The surface that the binder covers is a long helical face of the target, the small subunit of exodeoxyribonuclease 7 from an alphaproteobacterium. Greasy side chains run along it, flanked by acidic and basic ones. The binder is a 77-residue miniprotein that lays two helices, called helix 1 and helix 2 here, against this face. All structures and outcomes below are computed, not measured, and only experiments could confirm them.

Target sequence: MNKNKIDNNDINNLTFEEALEELEKITNDFETGESTLENAVNLYNRGVLLKKHCEQKLIEAKKKIDEVQLNNKDQENKKK

Starting binder sequence: PSEEEKQKLLDEVYAEADKKRKARRKRIKEKYKEILENSSSPSEMIDKFLELVSLIPDNPSENYLELMEGKEKVLSQ

Modelled complex:
């Protein structure tokens, strides 16, 4: 049960803000110097995946914005 | 150096590392809020968040090694 805590499958369910916050938290915990080597390796792997997830979310959002701008000739509601 | 002096130096190494971590965390949170409040378009906001994410270390080996080197210097005296 506790051995399954380092399961990275839950990252895909995180929002951008949630993933960014956890990435920052992992970075802080790692730098305290209290982690074992094994735990440090696990946190490193999770941090890499979290950073990639953040980037993917942002790229996907930009893609959607570009699609809307490409289709929008009428400048429907620039500011609302 | 005495055992007491070694421990005091070690405490200073940990305190300095903690200070750096807190300063970086504060700066990142302030930048995140600034991006949310001051971006002029959704596209600009996303570009700024991509830049912010790139500044967050996902490779702790350099910071970890630096901390370990400081601890080794203190303990080896």

On the target, Phe16, Leu20, Leu23, Phe30, Leu58 and Ile65 supply most of the greasy surface, Glu24 and Glu31 supply negative charge, and Lys51 and Lys62 supply positive charge. In the starting model, helix 1 of the binder places Arg24 in a salt bridge with target Glu31 and Tyr32 against target Leu20. Helix 2 lines up Ile46, Phe49, Leu50, Val53 and Ile56 along the greasy strip, with Asp47 paired to target Lys62. Each trial below applies its swaps to the current lead, which at first is this starting design.

## Trial 1: I56E and P57E

This pair of swaps in helix 2 is predicted to destabilize the complex, and the current lead stays. In the lead, binder Ile56 packs against target Leu20 and Leu23, and its backbone hydrogen-bonds to target Lys51; Pro57 only grazes Leu23 and Thr27. The variant's pose is too uncertain to read new contacts. A likely reason is that two negative charges suit this greasy patch poorly, though the trial does not separate them.

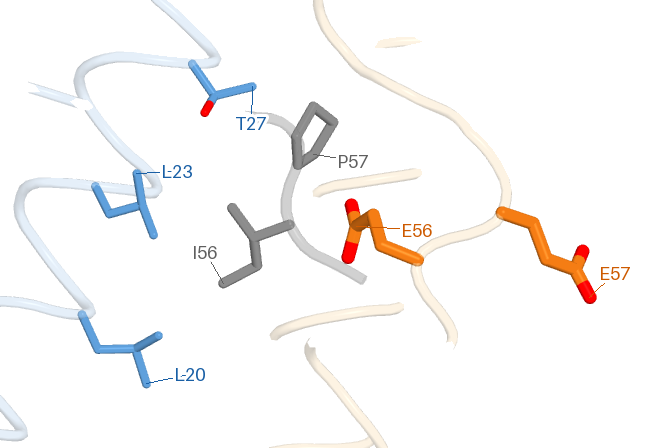
I56E and P57E near target Leu20, Leu23 and Thr27, with the old side chains in gray, the new ones in orange and the target's residues in blue. In every panel, a dashed line is a polar contact in that particular model; the text goes by what most predictions agree on, which may be fewer bonds.

## Trial 2: K29Y and I46Q

The model expects these swaps, one in each helix, to destabilize the complex, so neither is kept. Binder Lys29 has only a glancing contact with target Glu24, whereas Ile46 sits on target Leu58, Ala61 and Lys62. No dependable contacts can be read for the variant. Polar glutamine probably suits the greasy part of that site less well than isoleucine, but K29Y may contribute too.

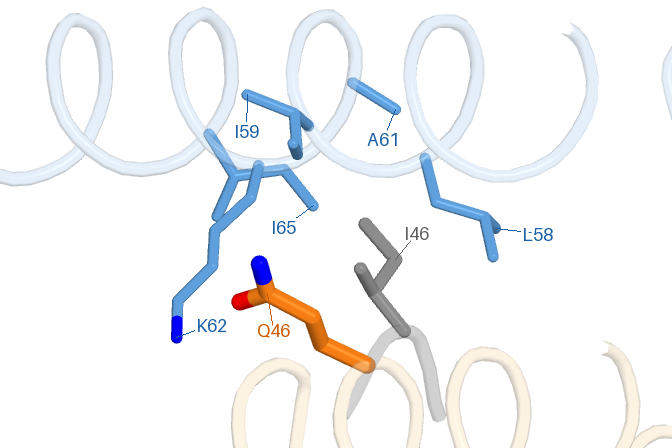
I46Q near target Leu58, Ile59, Ala61, Lys62 and Ile65.

## Trial 3: L50F and Y64L

Together these helix 2 swaps are predicted to leave the complex about as stable as before, and the current lead is unchanged. Binder Leu50 packs on target Glu55 and Leu58, and Tyr64 on target Phe30. Both replacements are still hydrophobic, which may be why little changes. The new contacts cannot be read with confidence, and a small gain at one site could hide a small loss at the other.

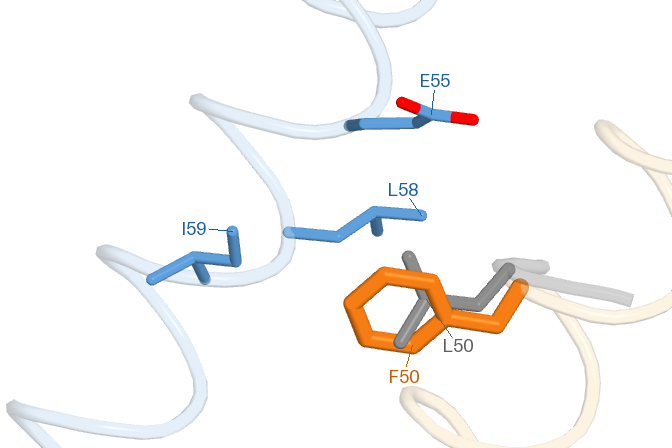
L50F near target Glu55, Leu58 and Ile59.

## Trial 4: P57T and N59Y

With these two swaps in helix 2, the complex is predicted to be stabilized, and both are carried forward. Binder Pro57 merely skims target Leu23 and Thr27, while Thr57 packs on Leu23 and Lys51. Asn59 touches only target Tyr44; Tyr59 reaches Thr27, Phe30 and Tyr44. The larger aromatic ring plausibly suits this partly aromatic site. Elsewhere, Arg25 gains a salt bridge with target Glu24 and Ser61 a hydrogen bond to Glu31, while Val53 leaves Phe16 and the Ile56 backbone loses its bond to Lys51. The pair shares the credit.

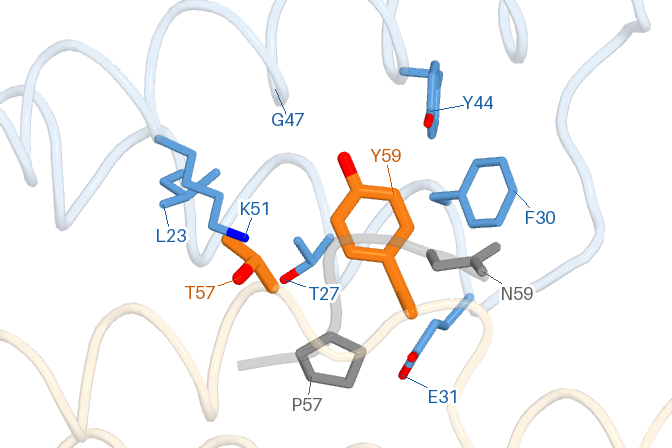
P57T and N59Y near target Leu23, Thr27, Phe30, Glu31, Tyr44, Gly47 and Lys51.

## Trial 5: R24A, Y32Q, L50Y and V53G

These four swaps are predicted to destabilize the complex strongly, and the current lead remains. They alter an Arg24 salt bridge to target Glu31, the packing of Tyr32 on Leu20, that of Leu50 on Glu55 and Leu58, and that of Val53 on Cys54. The variant has no reliable pose. Alanine and glycine remove charge and bulk, a probable part of the loss, but four simultaneous changes cannot be ranked against each other.

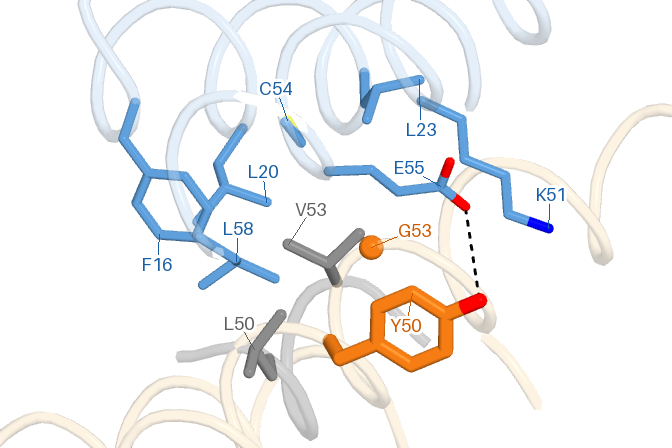
L50Y and V53G near target Phe16, Leu20, Leu23, Lys51, Cys54, Glu55 and Leu58.

## Trial 6: I56V and L67T

A large destabilization of the complex is predicted for this helix 2 pair, so the lead is retained. Binder Ile56 packs on target Leu20, Leu23 and Glu24, and Leu67 lightly touches Glu31 and Thr32. Valine is smaller than isoleucine and may fill the greasy site less fully. That modest difference does not explain so large a drop, and the uncertain pose offers no further clue.

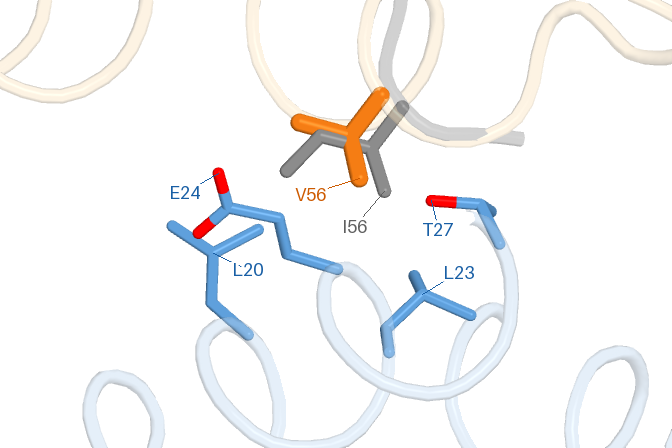
I56V near target Leu20, Leu23, Glu24 and Thr27.

## Trial 7: I28M and Y59R

These swaps, in helix 1 and helix 2 respectively, are predicted to be strongly destabilizing to the complex, and they are dropped. Binder Ile28 packs on target Glu24; Tyr59 covers Thr27, Phe30 and Tyr44. The variant's contacts are not resolved. Arginine gives up the aromatic ring that sits among those residues, a plausible cost, although I28M could also matter.

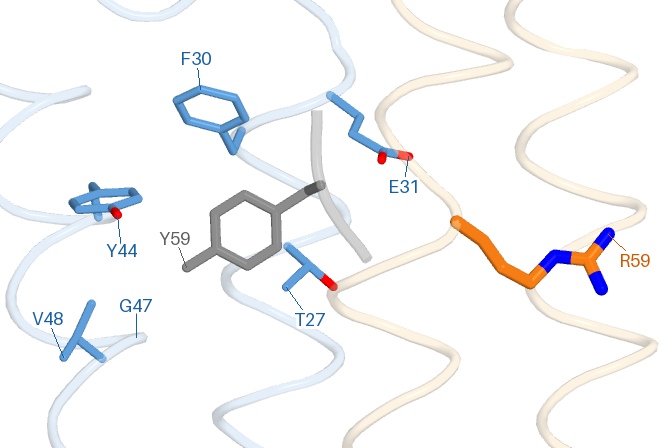
Y59R near target Thr27, Phe30, Glu31, Tyr44, Gly47 and Val48.

## Trial 8: Y32F and L67M

Here too the complex is predicted to be destabilized by a wide margin, and the current lead holds. Binder Tyr32, in helix 1, packs on target Leu20, and Leu67, near the end of helix 2, brushes Glu31 and Thr32. Phenylalanine differs from tyrosine only by a lost hydroxyl, and methionine is still hydrophobic. The known contacts do not explain why such mild swaps score so poorly.

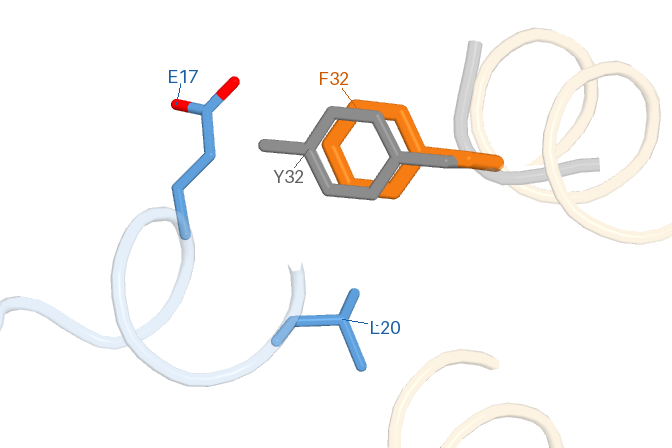
Y32F near target Glu17 and Leu20.

## Trial 9: S43L, D47I, I56D and Y59E

The four helix 2 swaps are predicted to destabilize the complex severely, and none is adopted. In the lead, Ser43 lightly meets target Lys62 and Ile65, Asp47 forms a salt bridge with Lys62, Ile56 packs on Leu20, Leu23 and Glu24, and Tyr59 packs on Thr27, Phe30 and Tyr44. No trustworthy pose replaces these. The set removes a negative charge facing a lysine and adds two beside a surface that includes Glu24, so unfavorable charge is a reasonable inference for the set as a whole.

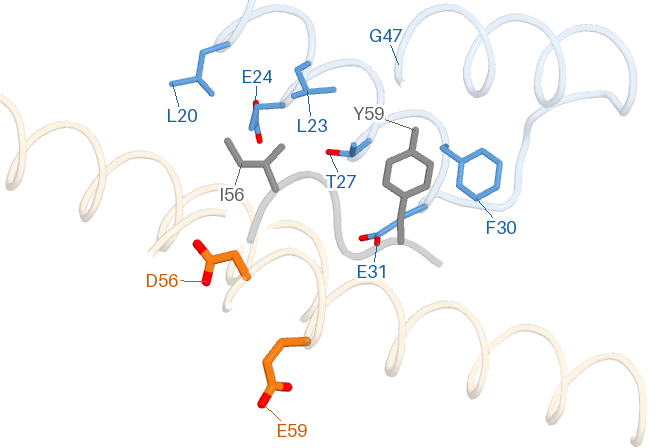
I56D and Y59E near target Leu20, Leu23, Glu24, Thr27, Phe30, Glu31 and Gly47.

## Trial 10: S43T and L52K

This helix 2 pair is expected to destabilize the complex by a large amount, and the current lead is kept. Both original residues are peripheral: binder Ser43 lightly touches target Lys62 and Ile65, and Leu52 lightly touches Leu20. Lysine puts a charge where a greasy side chain was, which may hurt. Such slight contacts still do not account for the size of the loss, and the new pose is unclear.

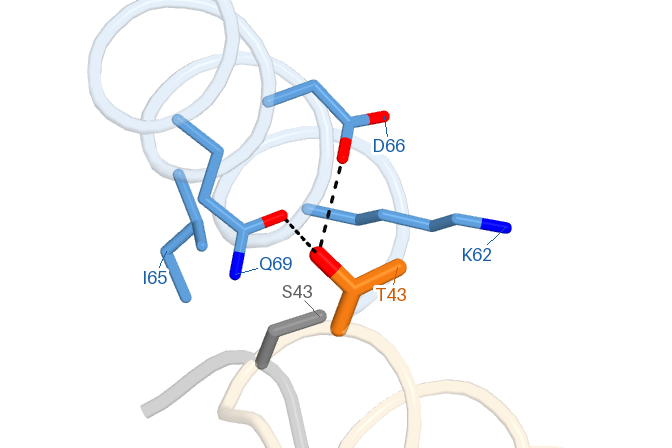
S43T near target Lys62, Ile65, Asp66 and Gln69.

## Trial 11: Y32A, S43A, F49Y and Y64N

Spread over both helices, these swaps are predicted to destabilize the complex greatly, so the lead is untouched. Binder Tyr32 packs on target Leu20, Phe49 on Phe16 and Leu58, and Tyr64 on Glu31, while Ser43 makes only slight contact with Lys62 and Ile65. New contacts cannot be assigned. Two aromatic side chains disappear and a hydroxyl is added at a greasy site, so poorer packing is likely, but no single swap can be blamed.

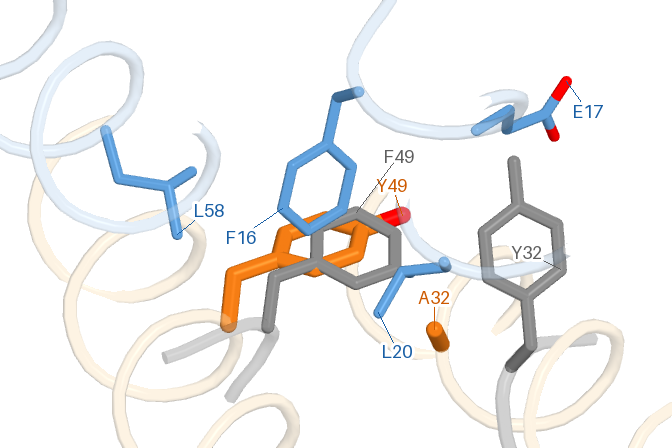
Y32A and F49Y near target Phe16, Glu17, Leu20 and Leu58.

## Trial 12: Y32W and Y59F

The prediction is that this pair destabilizes the complex, and the current lead survives. The pose is readable this time. On helix 1, Trp32 keeps the contact with target Leu20 and adds Glu17 and Glu21. On helix 2, Phe59 keeps only Thr27, losing the Phe30 and Tyr44 contacts of Tyr59. The lost packing at position 59 may outweigh the gain at 32, which would suggest that the tyrosine hydroxyl matters as well as the ring.

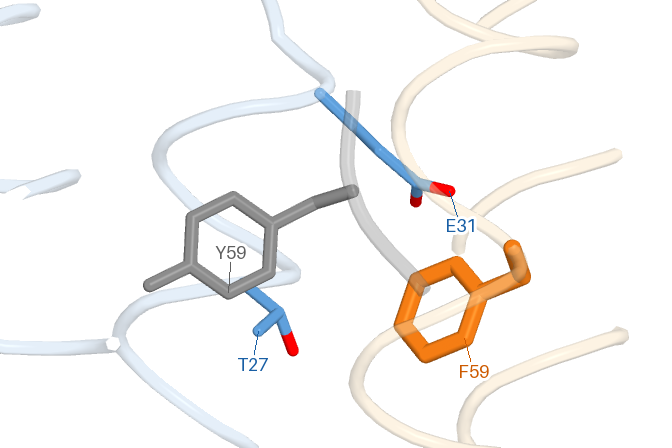
Y59F near target Thr27 and Glu31.

## Trial 13: R25I and I46N

Strong destabilization of the complex is predicted for these swaps, and both are discarded. Binder Arg25, in helix 1, packs on target Glu24 and Asn28 and forms a salt bridge with Glu24. Ile46, in helix 2, packs on Leu58, Ala61 and Lys62. The variant lacks a dependable pose. One swap removes a positive charge facing an acid, and the other puts a polar group at a largely greasy site; either could contribute.

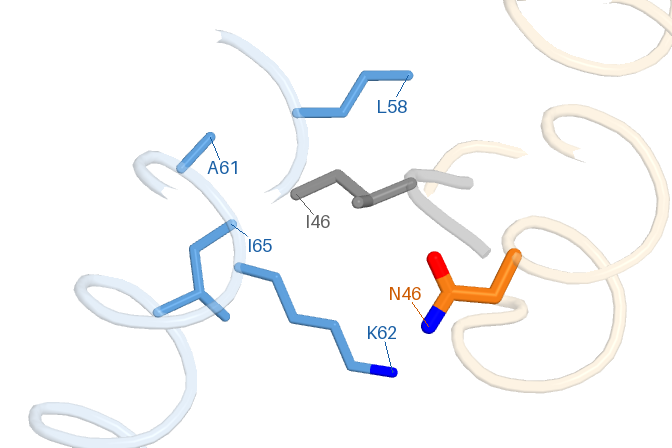
I46N near target Leu58, Ala61, Lys62 and Ile65.

## Trial 14: P60A and S61T

In helix 2, these two small swaps are predicted to stabilize the complex by a large margin, and they enter the current lead. Binder Pro60 has no lasting target contact, whereas Ala60 packs on Thr27 and Glu31. Ser61 hydrogen-bonds to Glu31; Thr61 gives that up and only skims Phe30 and Tyr44. Asn63 now packs on Glu31, while Arg25, Ile56 and Tyr59 each lose a packing contact. Small, nonpolar alanine may allow a closer fit, but the contact changes are mixed and do not fully explain so large a gain.

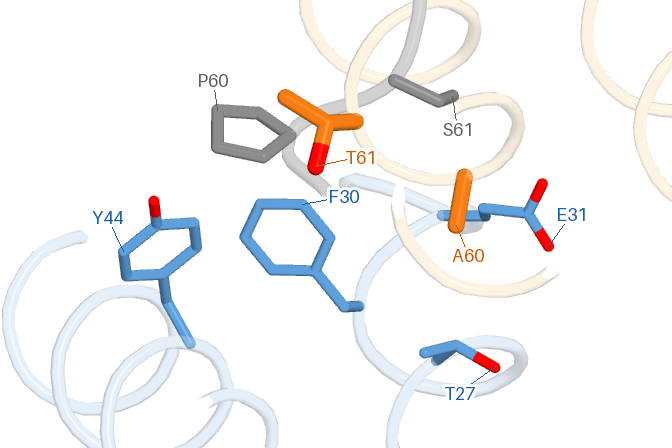
P60A and S61T near target Thr27, Phe30, Glu31 and Tyr44.

## Trial 15: R24H, K48G, T57L and M68Q

Collectively, the four swaps are predicted to stabilize the complex further, and all are carried forward. On helix 1, Arg24 has salt bridges with target Glu24 and Glu31; His24 keeps a hydrogen bond to Glu31, and neighboring Arg25 gains a salt bridge to that acid. On helix 2, Thr57 packs on Leu23 and Lys51, while Leu57 packs on Tyr44, Val48 and Lys51. Position 48 lacks steady contact before and after, and position 68 only grazes Gly33. The larger, greasier leucine is a plausible contributor, not a proven one.

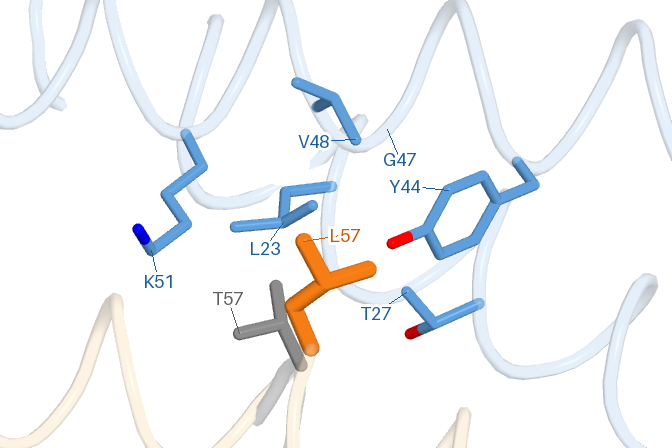
T57L near target Leu23, Thr27, Tyr44, Gly47, Val48 and Lys51.

## Trial 16: R25K and I56A

Swapping these residues, one per helix, is predicted to destabilize the complex, and the lead does not change. Binder Arg25 has salt bridges with target Glu24 and Glu31 and hydrogen bonds to Thr27 and Asn28; Lys25 retains no steady contact. Ile56 packs on Leu23 and Thr27, which Ala56 only grazes. Lysine keeps the positive charge, so charge alone seems insufficient at 25, while alanine is probably too small at 56.

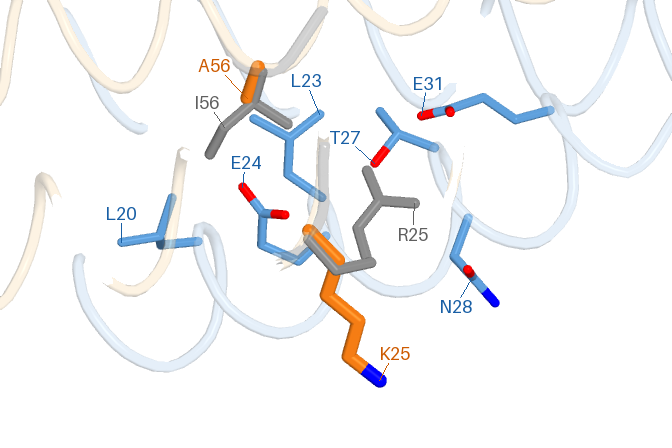
R25K and I56A near target Leu20, Leu23, Glu24, Thr27, Asn28 and Glu31.

## Trial 17: I46L and I56V

These conservative helix 2 swaps are nonetheless predicted to destabilize the complex, so isoleucine stays at both positions. Leu46 holds on to target Ala61, Lys62 and Ile65 but loses Leu58. Val56 keeps Leu23 and trades Thr27 for Glu24. Val53 gains Phe16, yet Arg21 loses packing on Asn28 and Thr32, and Arg25 loses its hydrogen bond to Thr27. The likeliest reading is a slightly poorer fit in several places.

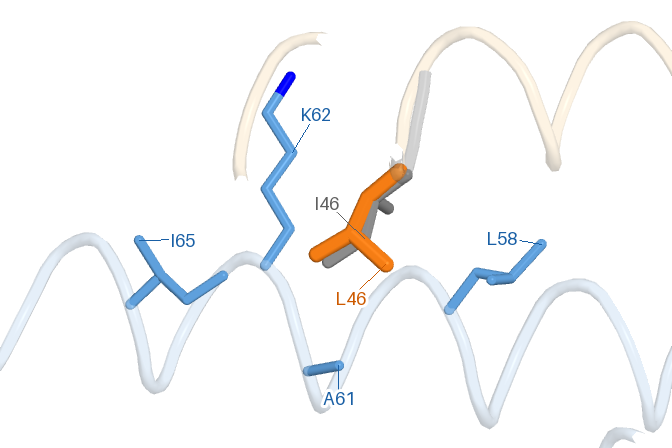
I46L near target Leu58, Ala61, Lys62 and Ile65.

## Trial 18: H24R and A60P

Reversing two earlier changes is predicted to destabilize the complex strongly, and the current lead stands. Arg24 regains salt bridges with target Glu24 and Glu31 and adds a hydrogen bond to Thr27, while Pro60 packs on the same Thr27 and Glu31 as Ala60. Meanwhile Arg25 loses its salt bridge to Glu31 and its bond to Thr27. The two arginines may compete for the same partners, but the contacts do not explain the size of the loss.

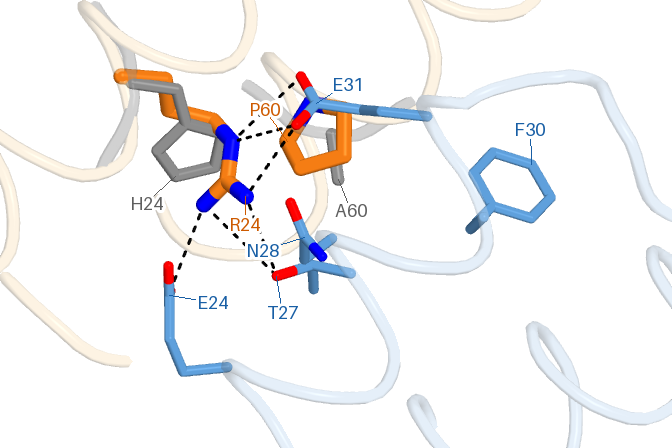
H24R and A60P near target Glu24, Thr27, Asn28, Phe30 and Glu31.

## Final design

The best design overall is the lead formed in trial 15, predicted to be far more stable in complex than the starting design.

Final binder sequence: PSEEEKQKLLDEVYAEADKKRKAHRKRIKEKYKEILENSSSPSEMIDGFLELVSLILDYATENYLELQEGKEKVLSQ

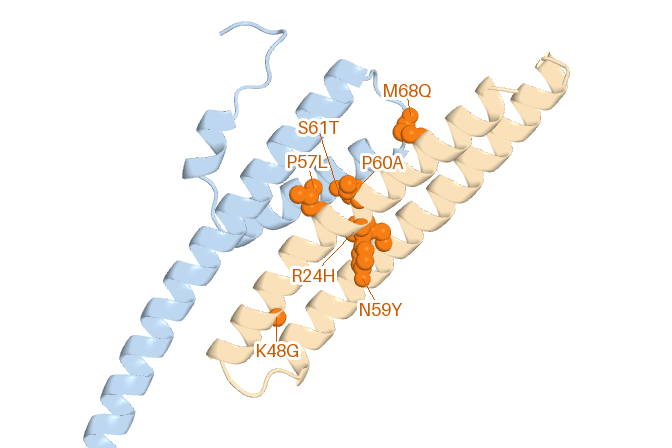
The whole final complex, with the target in pale blue, the binder in pale orange and the side chains that differ from the start as orange spheres.

## What this target wants from a binder

The predictions favor a greasy helix 2 face: Ile46 against target Leu58, Ala61, Lys62 and Ile65, and Ile56 against Leu23 and Thr27. Every replacement tried at either position, polar, charged or merely smaller or reshaped, belongs to a losing set, though always with a partner swap. Phe49 and Val53 look worth keeping on weaker evidence. Position 50 may tolerate another hydrophobic residue.

At 57, threonine and then leucine appear in improved sets, while glutamate appears in a losing one. Tyrosine at 59 is favored over arginine, glutamate and probably phenylalanine. Alanine at 60 accompanies the largest gain, and restoring proline accompanies a large loss.

The acidic pair Glu24 and Glu31 favors arginine at 25, where isoleucine and lysine both sit in losing sets. Histidine at 24 is part of the best design, though its own share is unproven. Asp47 suits target Lys62, and Tyr32 suits Leu20; no set that changes either one wins.

What the predictions advise against is acid near Leu20 and Leu23, polar groups near Leu58, and casual changes at the edges, since even mild swaps at 43 and 67 occur only in sets that lose badly, for reasons the contacts leave open.